Client: The target is a bacterial MPN domain-containing protein.

Target sequence: MRQSIYRIHFGKMMIILSKIHSSEIQQHSLEAFPFECCGAVIGDVSDDRKHVKELIRLDNQSTENQRRRFMVTDADYQYVETVAKEKKLTLLGFYHSHPNHPAQPSETDLKYAWPFFSYLIQSVYDTTIKDLHSFVLDLDTQQFKEEDVKVSD

Starting minibinder: MIKYLMYLNVLAPRAKNQGNPVADRFLEFLKKVAVGDTLDIDEEDVKEFEEIEEEMKKVLRKKNVPFVDR

Folding the sequences together gives this model.
Amino acid sequence: MRQSIYRIHFGKMMIILSKIHSSEIQQHSLEAFPFECCGAVIGDVSDDRKHVKELIRLDNQSTENQRRRFMVTDADYQYVETVAKEKKLTLLGFYHSHPNHPAQPSETDLKYAWPFFSYLIQSVYDTTIKDLHSFVLDLDTQQFKEEDVKVSD
Amino acid sequence: MIKYLMYLNVLAPRAKNQGNPVADRFLEFLKKVAVGDTLDIDEEDVKEFEEIEEEMKKVLRKKNVPFVDR
């Protein structure tokens, strides 16, 4: 009989941000408007919860922000992992903004998605901040499934 | 264990960017050990993840792509 040594419940996870982190995403989105912004999300994973501890802006590492379709470069991964390791944190996922569009993932977002990561999408219309939603790749369907977002403090 | 899988999840896209199918091997193995929204992992499964990890690292080393070791 096969004996399990790990049983991981990942389909019910939620992502928890502070109000400061939520404001950082909003500010980045406003600064980049009408272009998309992008960043990494690092923190801790405990039980079924992802706890955001720090955000890393990535839009300054690309020469084509308005055509960036949530594509994280090899250099971006190296940079983010270096920072995460130094701070003893884990890469939890990414955020990007949708100027003049809802906070719903595109086909391009899905094409470049990896399991476990949270993909936060901030909708923004000019100077107006709209919804923030999070998505995780569903292993069974290979489609995005919405992840609960909690903003606390 | 989830933190380890999230680390592999950083290596996989980087290996895929080098044109190597090991990232697909990782995703297929995740689906194999998945039961609904749960991963059920035994000792042999851990060995398989470790083999995938080393293969991804070999791909990056062969292409002189630096990576963060865990």

Consultant: All structures and binding outcomes here are computed predictions, not laboratory measurements.

Client: What is the verdict on V65R/P66T?

Consultant: Strongly detrimental to predicted binding. The binder's loop residues Val65 and Pro66 only graze target Asp74 and Gln78, and their replacements find no lasting partner. Elsewhere, hydrogen bonds to target Gln78 and His9 disappear, though a salt bridge to Glu81 forms. Losing a rigid proline may unsettle the binder's tail, but the local contacts hardly explain so large a drop.

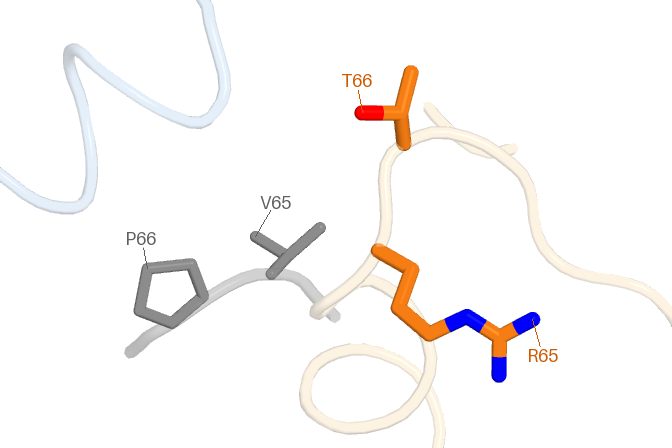
P66T and V65R, with the old binder laid onto the new pose, old side chains gray and new ones orange; target residues, otherwise blue, are too distant to draw. Here and below, any dashes link polar atoms that lie close in one sampled model; the text follows the consensus of the predictions, so the two can differ.

Client: With M1F/L27F, would the complex be more or less stable?

Consultant: Less stable, by prediction. Binder Phe1 meets target Tyr6 and Ile8 just as methionine does. In the binder's second helix, Phe27 keeps target Pro115 and reaches Leu137, Leu139 and Gln142, but leaves Trp114. The new contacts may not repay that loss, though either swap could be responsible.

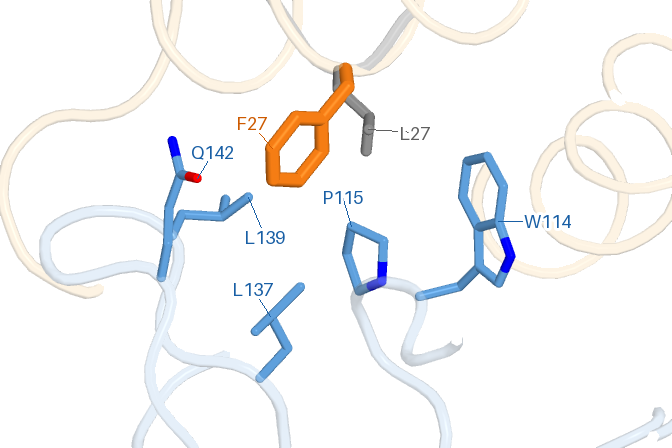
L27F with target Trp114, Pro115, Leu137, Leu139 and Gln142.

Client: Should I expect L5P/D45A to boost binding?

Consultant: No, expect a steep decline. The variant cannot be placed reliably on the target. In the starting binder, Leu5 rests against target Phe116, and Asp45 forms a salt bridge with target Arg2. Proline lacks the backbone NH a helix uses and may distort the first helix, while alanine cannot pair charges.

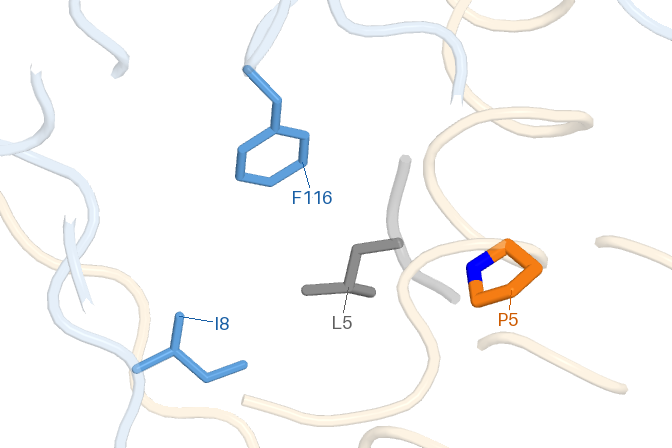
L5P laid onto the earlier design's pose, with target Ile8 and Phe116.

Client: Evaluate K3E: better binder, worse binder, or equivalent?

Consultant: A better binder, as modelled. Lys3, in the binder's first helix, only brushes target Val45 and Thr90. Glu3 sits against both, hydrogen bonding to Thr90 and the Val45 backbone, so this site seems to suit an acceptor better than lysine's donor group. Binder Arg70 also gains contacts, including a salt bridge to target Glu81. This becomes the working design.

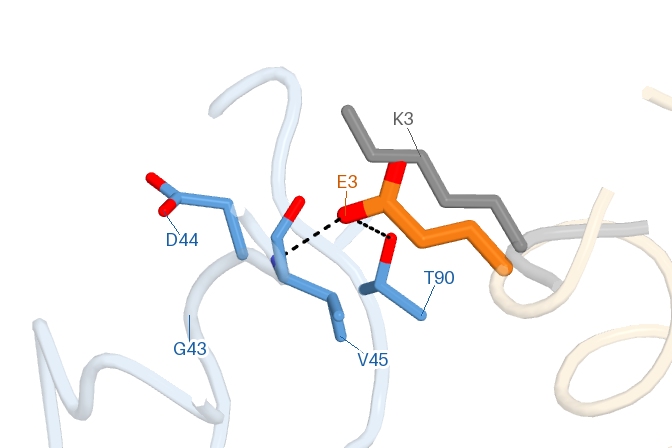
K3E with target Gly43, Asp44, Val45 and Thr90.

Client: I'm curious whether R14L/A34S holds the target more firmly than the working design does.

Consultant: Yes, more firmly in the prediction, and both swaps are kept. In the first helix, Leu14 stays against target Asp74 and Gln78, giving up arginine's salt bridge, hydrogen bond and contact with target Tyr77. Binder Asn17 now hydrogen bonds to that aspartate, perhaps compensating. The binder's loop residue Ser34 remains at the fringe of the interface. Neither swap can be credited separately.

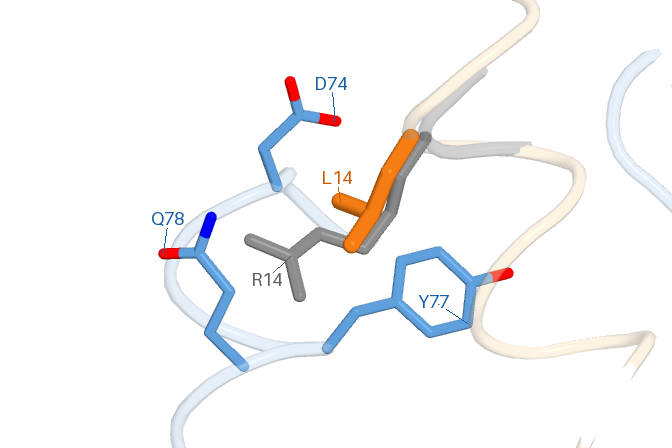
R14L with target Asp74, Tyr77 and Gln78.

Client: Your verdict on L14Y/G36K/V68L?

Consultant: Predicted to be highly detrimental. Binder Tyr14 has the same partners as leucine, and Lys36 only skims target Asp140. In the tail, Leu68 keeps target Glu81 but loses valine's contacts with Thr82 and Lys85. Binder Leu39 also parts from target Phe116. The added bulk may disturb the fit, with no single swap clearly to blame.

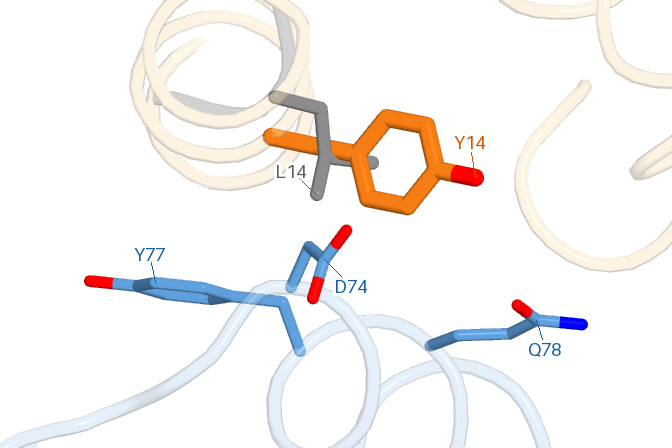
L14Y with target Asp74, Tyr77 and Gln78.

Client: Would N9V/P13A/L30V make the complex more or less stable?

Consultant: More stable, as computed, so all three join the working design. Binder Val9 trades asparagine's hydrogen bond to the target's Pro115 backbone for contact with Phe116, while retaining Trp114 and Phe117. Binder Ala13 keeps target Tyr77 and Trp114, and binder Val30 exchanges target Pro115 for Leu139 while holding Phe116. Plausibly, a nonpolar side chain suits this aromatic patch and removing proline steadies the first helix, but the contributions cannot be separated.

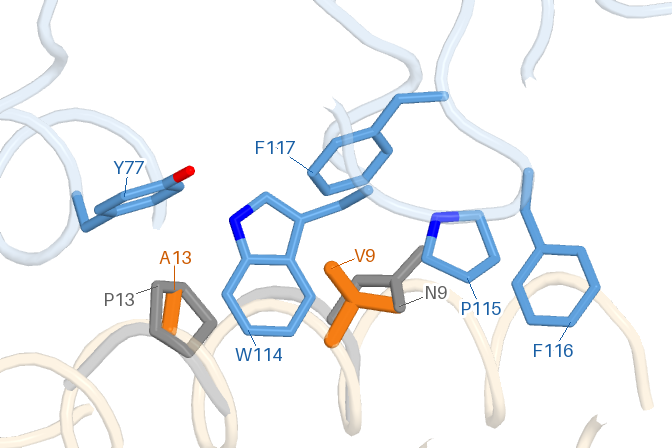
N9V and P13A with target Tyr77, Trp114, Pro115, Phe116 and Phe117.

Client: Is V9Y/L39S/D42L likely to boost binding?

Consultant: No, expect a large decline. On the binder's strand, Ser39 preserves backbone pairing with target Ile8 but loses leucine's packing against Ile8, Phe10 and Phe116. Binder Tyr9 moves from target Trp114 to Pro115, and binder Leu42 forfeits the salt bridge to target Arg2. A small polar serine leaving hydrophobic surface uncovered is one likely cost.

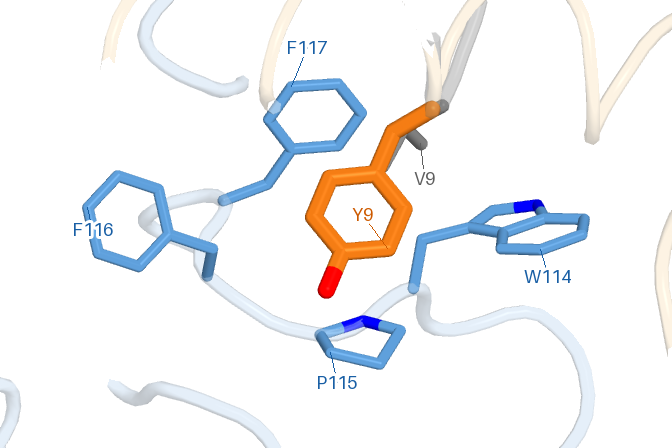
V9Y with target Trp114, Pro115, Phe116 and Phe117.

Client: Evaluate D42I: better, worse, or equivalent?

Consultant: Equivalent in predicted binding, and not adopted. This binder loop position loses its salt bridge to target Arg2, but isoleucine still lies against that arginine and adds target Gln3. The charge seems dispensable, perhaps because binder Asp40 and Asp45 also pair with the same arginine.

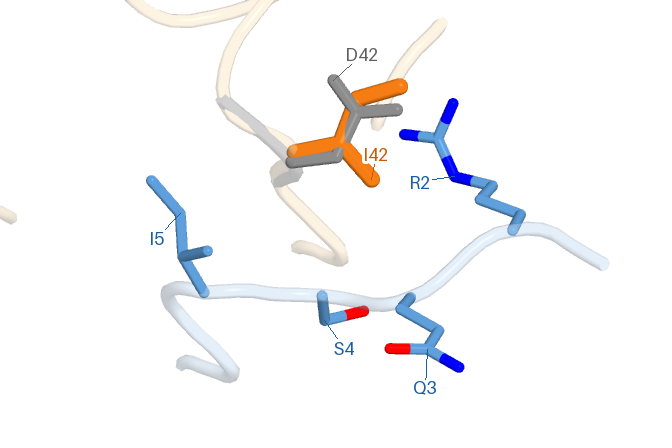
D42I with target Arg2, Gln3, Ser4 and Ile5.

Client: Does A13V/T38D/R70N leave the target more firmly bound?

Consultant: No, about as firmly in the model, so the working design stands. Binder Val13 keeps target Tyr77 and Trp114. On the strand, Asp38 retains a hydrogen bond to target His9 but leaves Arg7. The binder's terminal Asn70 loses the salt bridge to target Glu81 and the hydrogen bond to Leu89, suggesting these matter little or are offset.

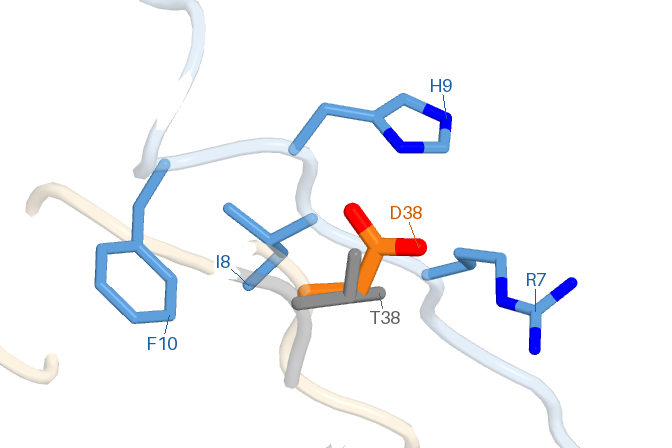
T38D with target Arg7, Ile8, His9 and Phe10.

Client: What is the verdict on V10L/K31R/D37N?

Consultant: Neutral by prediction, and none is kept. Binder Leu10 meets target Tyr77 and Glu81 as valine does, and binder Arg31 stays marginal. In the loop, Asn37 preserves backbone bonds to target Phe10 and Gly11. It replaces a like-charge encounter with target Asp138 by a hydrogen bond, but loses the salt bridge to Lys145. Those effects may cancel.

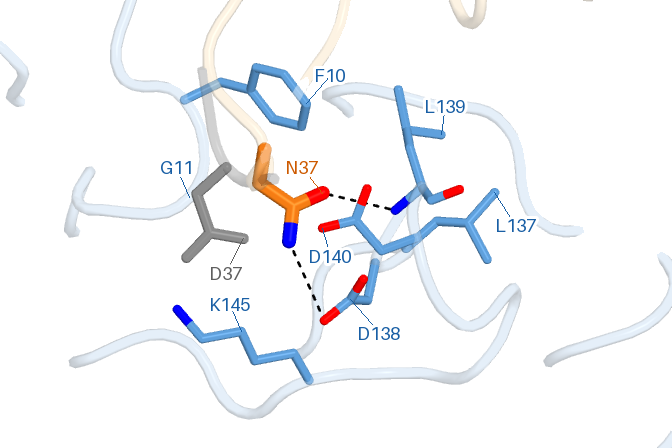
D37N with target Phe10, Gly11, Asp138, Leu139 and Lys145.

Client: If Y7K/I41L/D42E went in, would the complex be more or less stable?

Consultant: Less stable, the prediction says. Binder Lys7 loses tyrosine's contact with target Glu81. On the strand, Leu41 keeps its backbone pairing but no longer packs against target Tyr6. Binder Glu42 holds the salt bridge to target Arg2 and adds a hydrogen bond to Gln3, apparently too little to replace the lost packing.

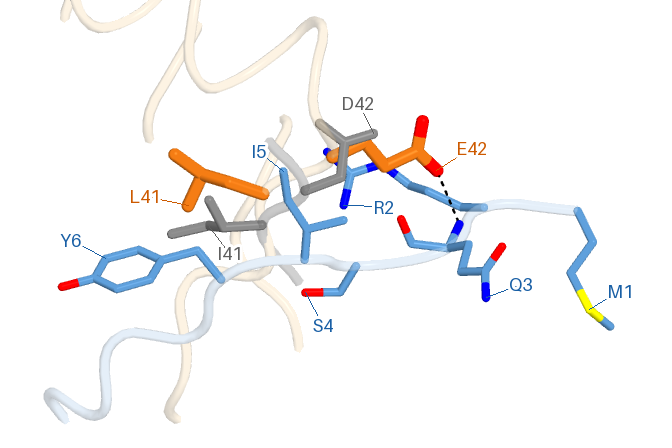
I41L and D42E, with the old binder laid onto the new pose, beside target Arg2, Gln3, Ile5 and Tyr6.

Client: Should I expect a boost from L39I?

Consultant: No, expect essentially no change, so leucine stays. Binder Ile39 keeps the backbone bond to target Ile8 and still covers Phe10 and Phe116, although its packing against Ile8 is gone. A hydrophobic side chain of equal size seems to serve about as well.

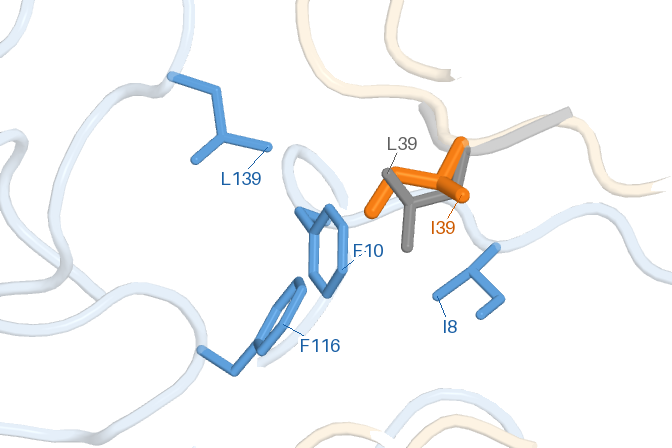
L39I with target Ile8, Phe10, Phe116 and Leu139.

Client: Is L39V/I41R/E43L a better, worse, or equivalent binder?

Consultant: A worse binder, as predicted. The shorter Val39 packs against target Phe10 alone, losing Ile8 and Phe116. Binder Arg41 still contacts target Tyr6 but loses their backbone pairing, while binder Leu43 meets target Ile5 as glutamate does. Thinner packing and a less complete strand pairing could both contribute.

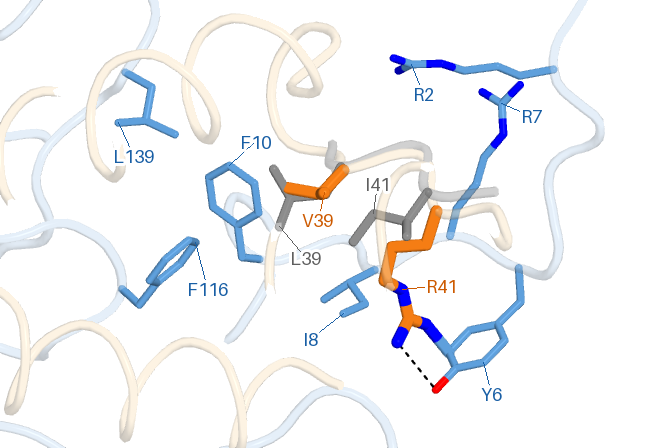
I41R and L39V with target Tyr6, Ile8, Phe10 and Phe116.

Client: I wonder whether M1R/N17E grips the target more firmly than the working design.

Consultant: No, less firmly in the model. Binder Arg1 keeps target Ile8 but loses methionine's contact with Tyr6. Binder Glu17 loses asparagine's hydrogen bond to target Asp74 and puts a negative charge beside it. Either new charge may be poorly matched to its surroundings.

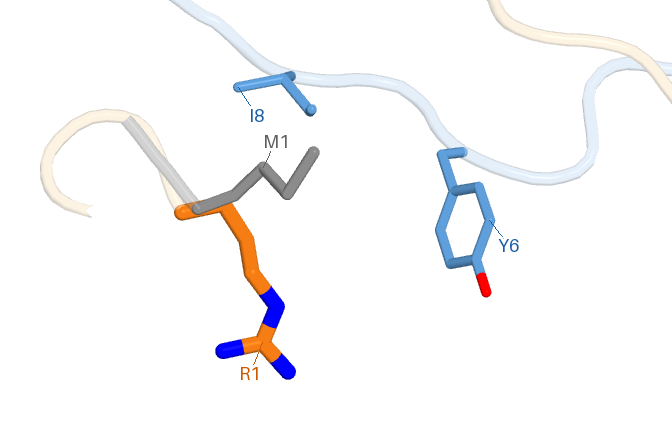
M1R with target Tyr6 and Ile8.

Client: And the verdict on A13V/D40E?

Consultant: Neutral, as computed, and neither is carried forward. Binder Val13 again keeps alanine's partners. On the strand, Glu40 retains the salt bridge to target Arg7 but drops aspartate's bonds to Arg2 and Ser4. The contacts do not explain why that costs so little.

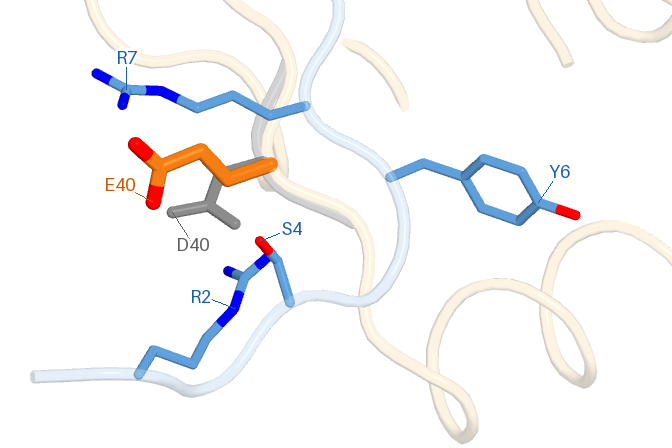
D40E with target Arg2, Ser4, Tyr6 and Arg7.

Client: Would the complex be more or less stable with V30I/E43M?

Consultant: About equally stable by prediction, leaving the working design unchanged. Binder Ile30 keeps target Phe116 but loses Leu139. In the third helix, Met43 rests on target Ile5 just as glutamate does, suggesting that this contact needs no charge.

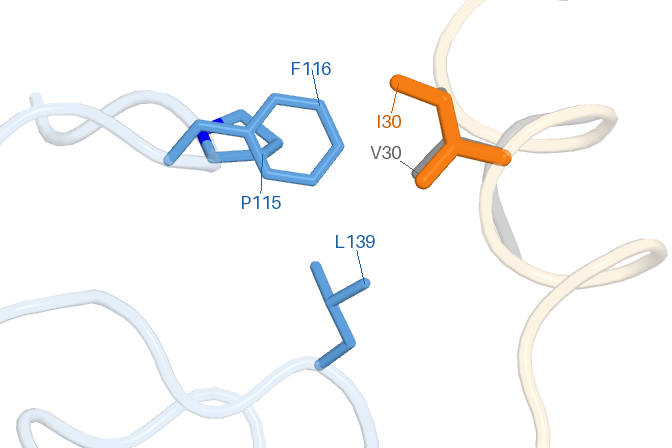
V30I with target Pro115, Phe116 and Leu139.

Client: Should M6D/L39Y/I41W boost binding?

Consultant: No, expect a sharp decline, with the binder shifting position. Its Asp6 loses methionine's contacts with target Val45, Lys50, Leu92 and Phe117, and sits near the like-charged Glu81. Binder Tyr39 makes no lasting contact, and Trp41 touches target Tyr6 and Ile8 without the former strand pairing. A charge in a hydrophobic patch and oversized rings on the strand are both plausible causes.

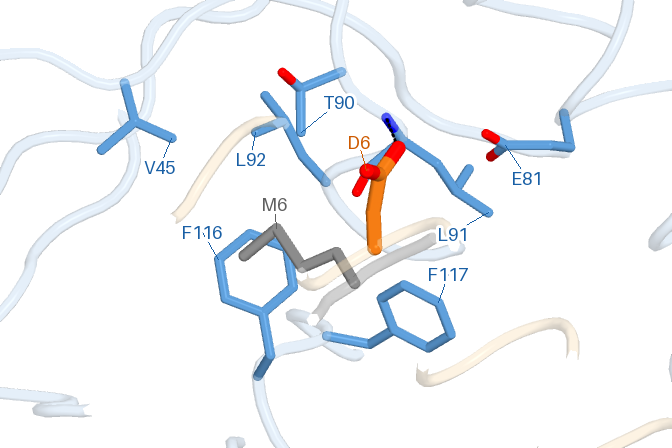
M6D with target Val45, Glu81, Thr90, Leu91, Leu92, Phe116 and Phe117.

Client: Which design comes out best overall?

Consultant: The one carrying K3E/N9V/P13A/R14L/L30V/A34S, predicted to bind far better than the start, with a confidently modelled interface.

Final sequence: MIEYLMYLVVLAALAKNQGNPVADRFLEFVKKVSVGDTLDIDEEDVKEFEEIEEEMKKVLRKKNVPFVDR

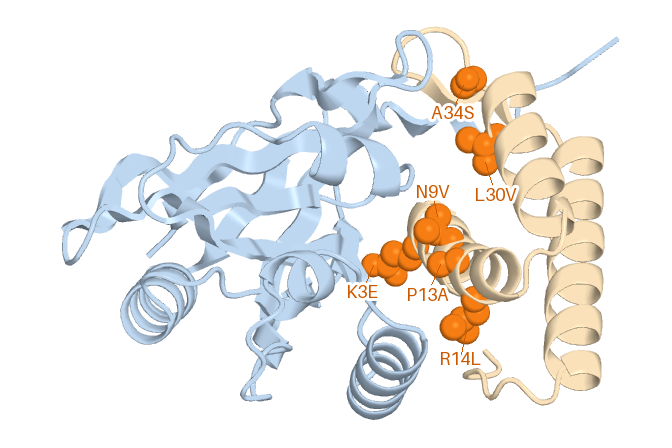
The final complex, with the target pale blue, the binder pale orange and side chains that differ from the start as orange spheres.

Client: So what does this target want from a binder?

Consultant: The predictions favor a nonpolar helical face and a paired strand. On the helices, binder Ile2, Leu5, Met6, Val9, Ala13, Leu27 and Val30 cover the target's patch from Trp114 to Phe117. At the edges, binder Glu3 hydrogen bonds to the target's Val45 backbone, and binder Asn17, near Leu14, bonds to target Asp74. Only the glutamate's benefit is shown by a lone swap.

Binder residues 37 to 41 pair their backbone with the target between Ile5 and Gly11. Here the predictions favor leucine or isoleucine at 39 and isoleucine at 41. Nearby binder acids meet target Arg2 and Arg7, though the charge at 42 appears optional and positions 40 and 43 tolerate some change.

They disfavor proline early in the first helix, charges at binder positions 1, 6 and 41, undersized or bulky residues at 39, and disturbing the tail at 65, 66 and 68. Those warnings all come from combined swaps, so each remains an inference.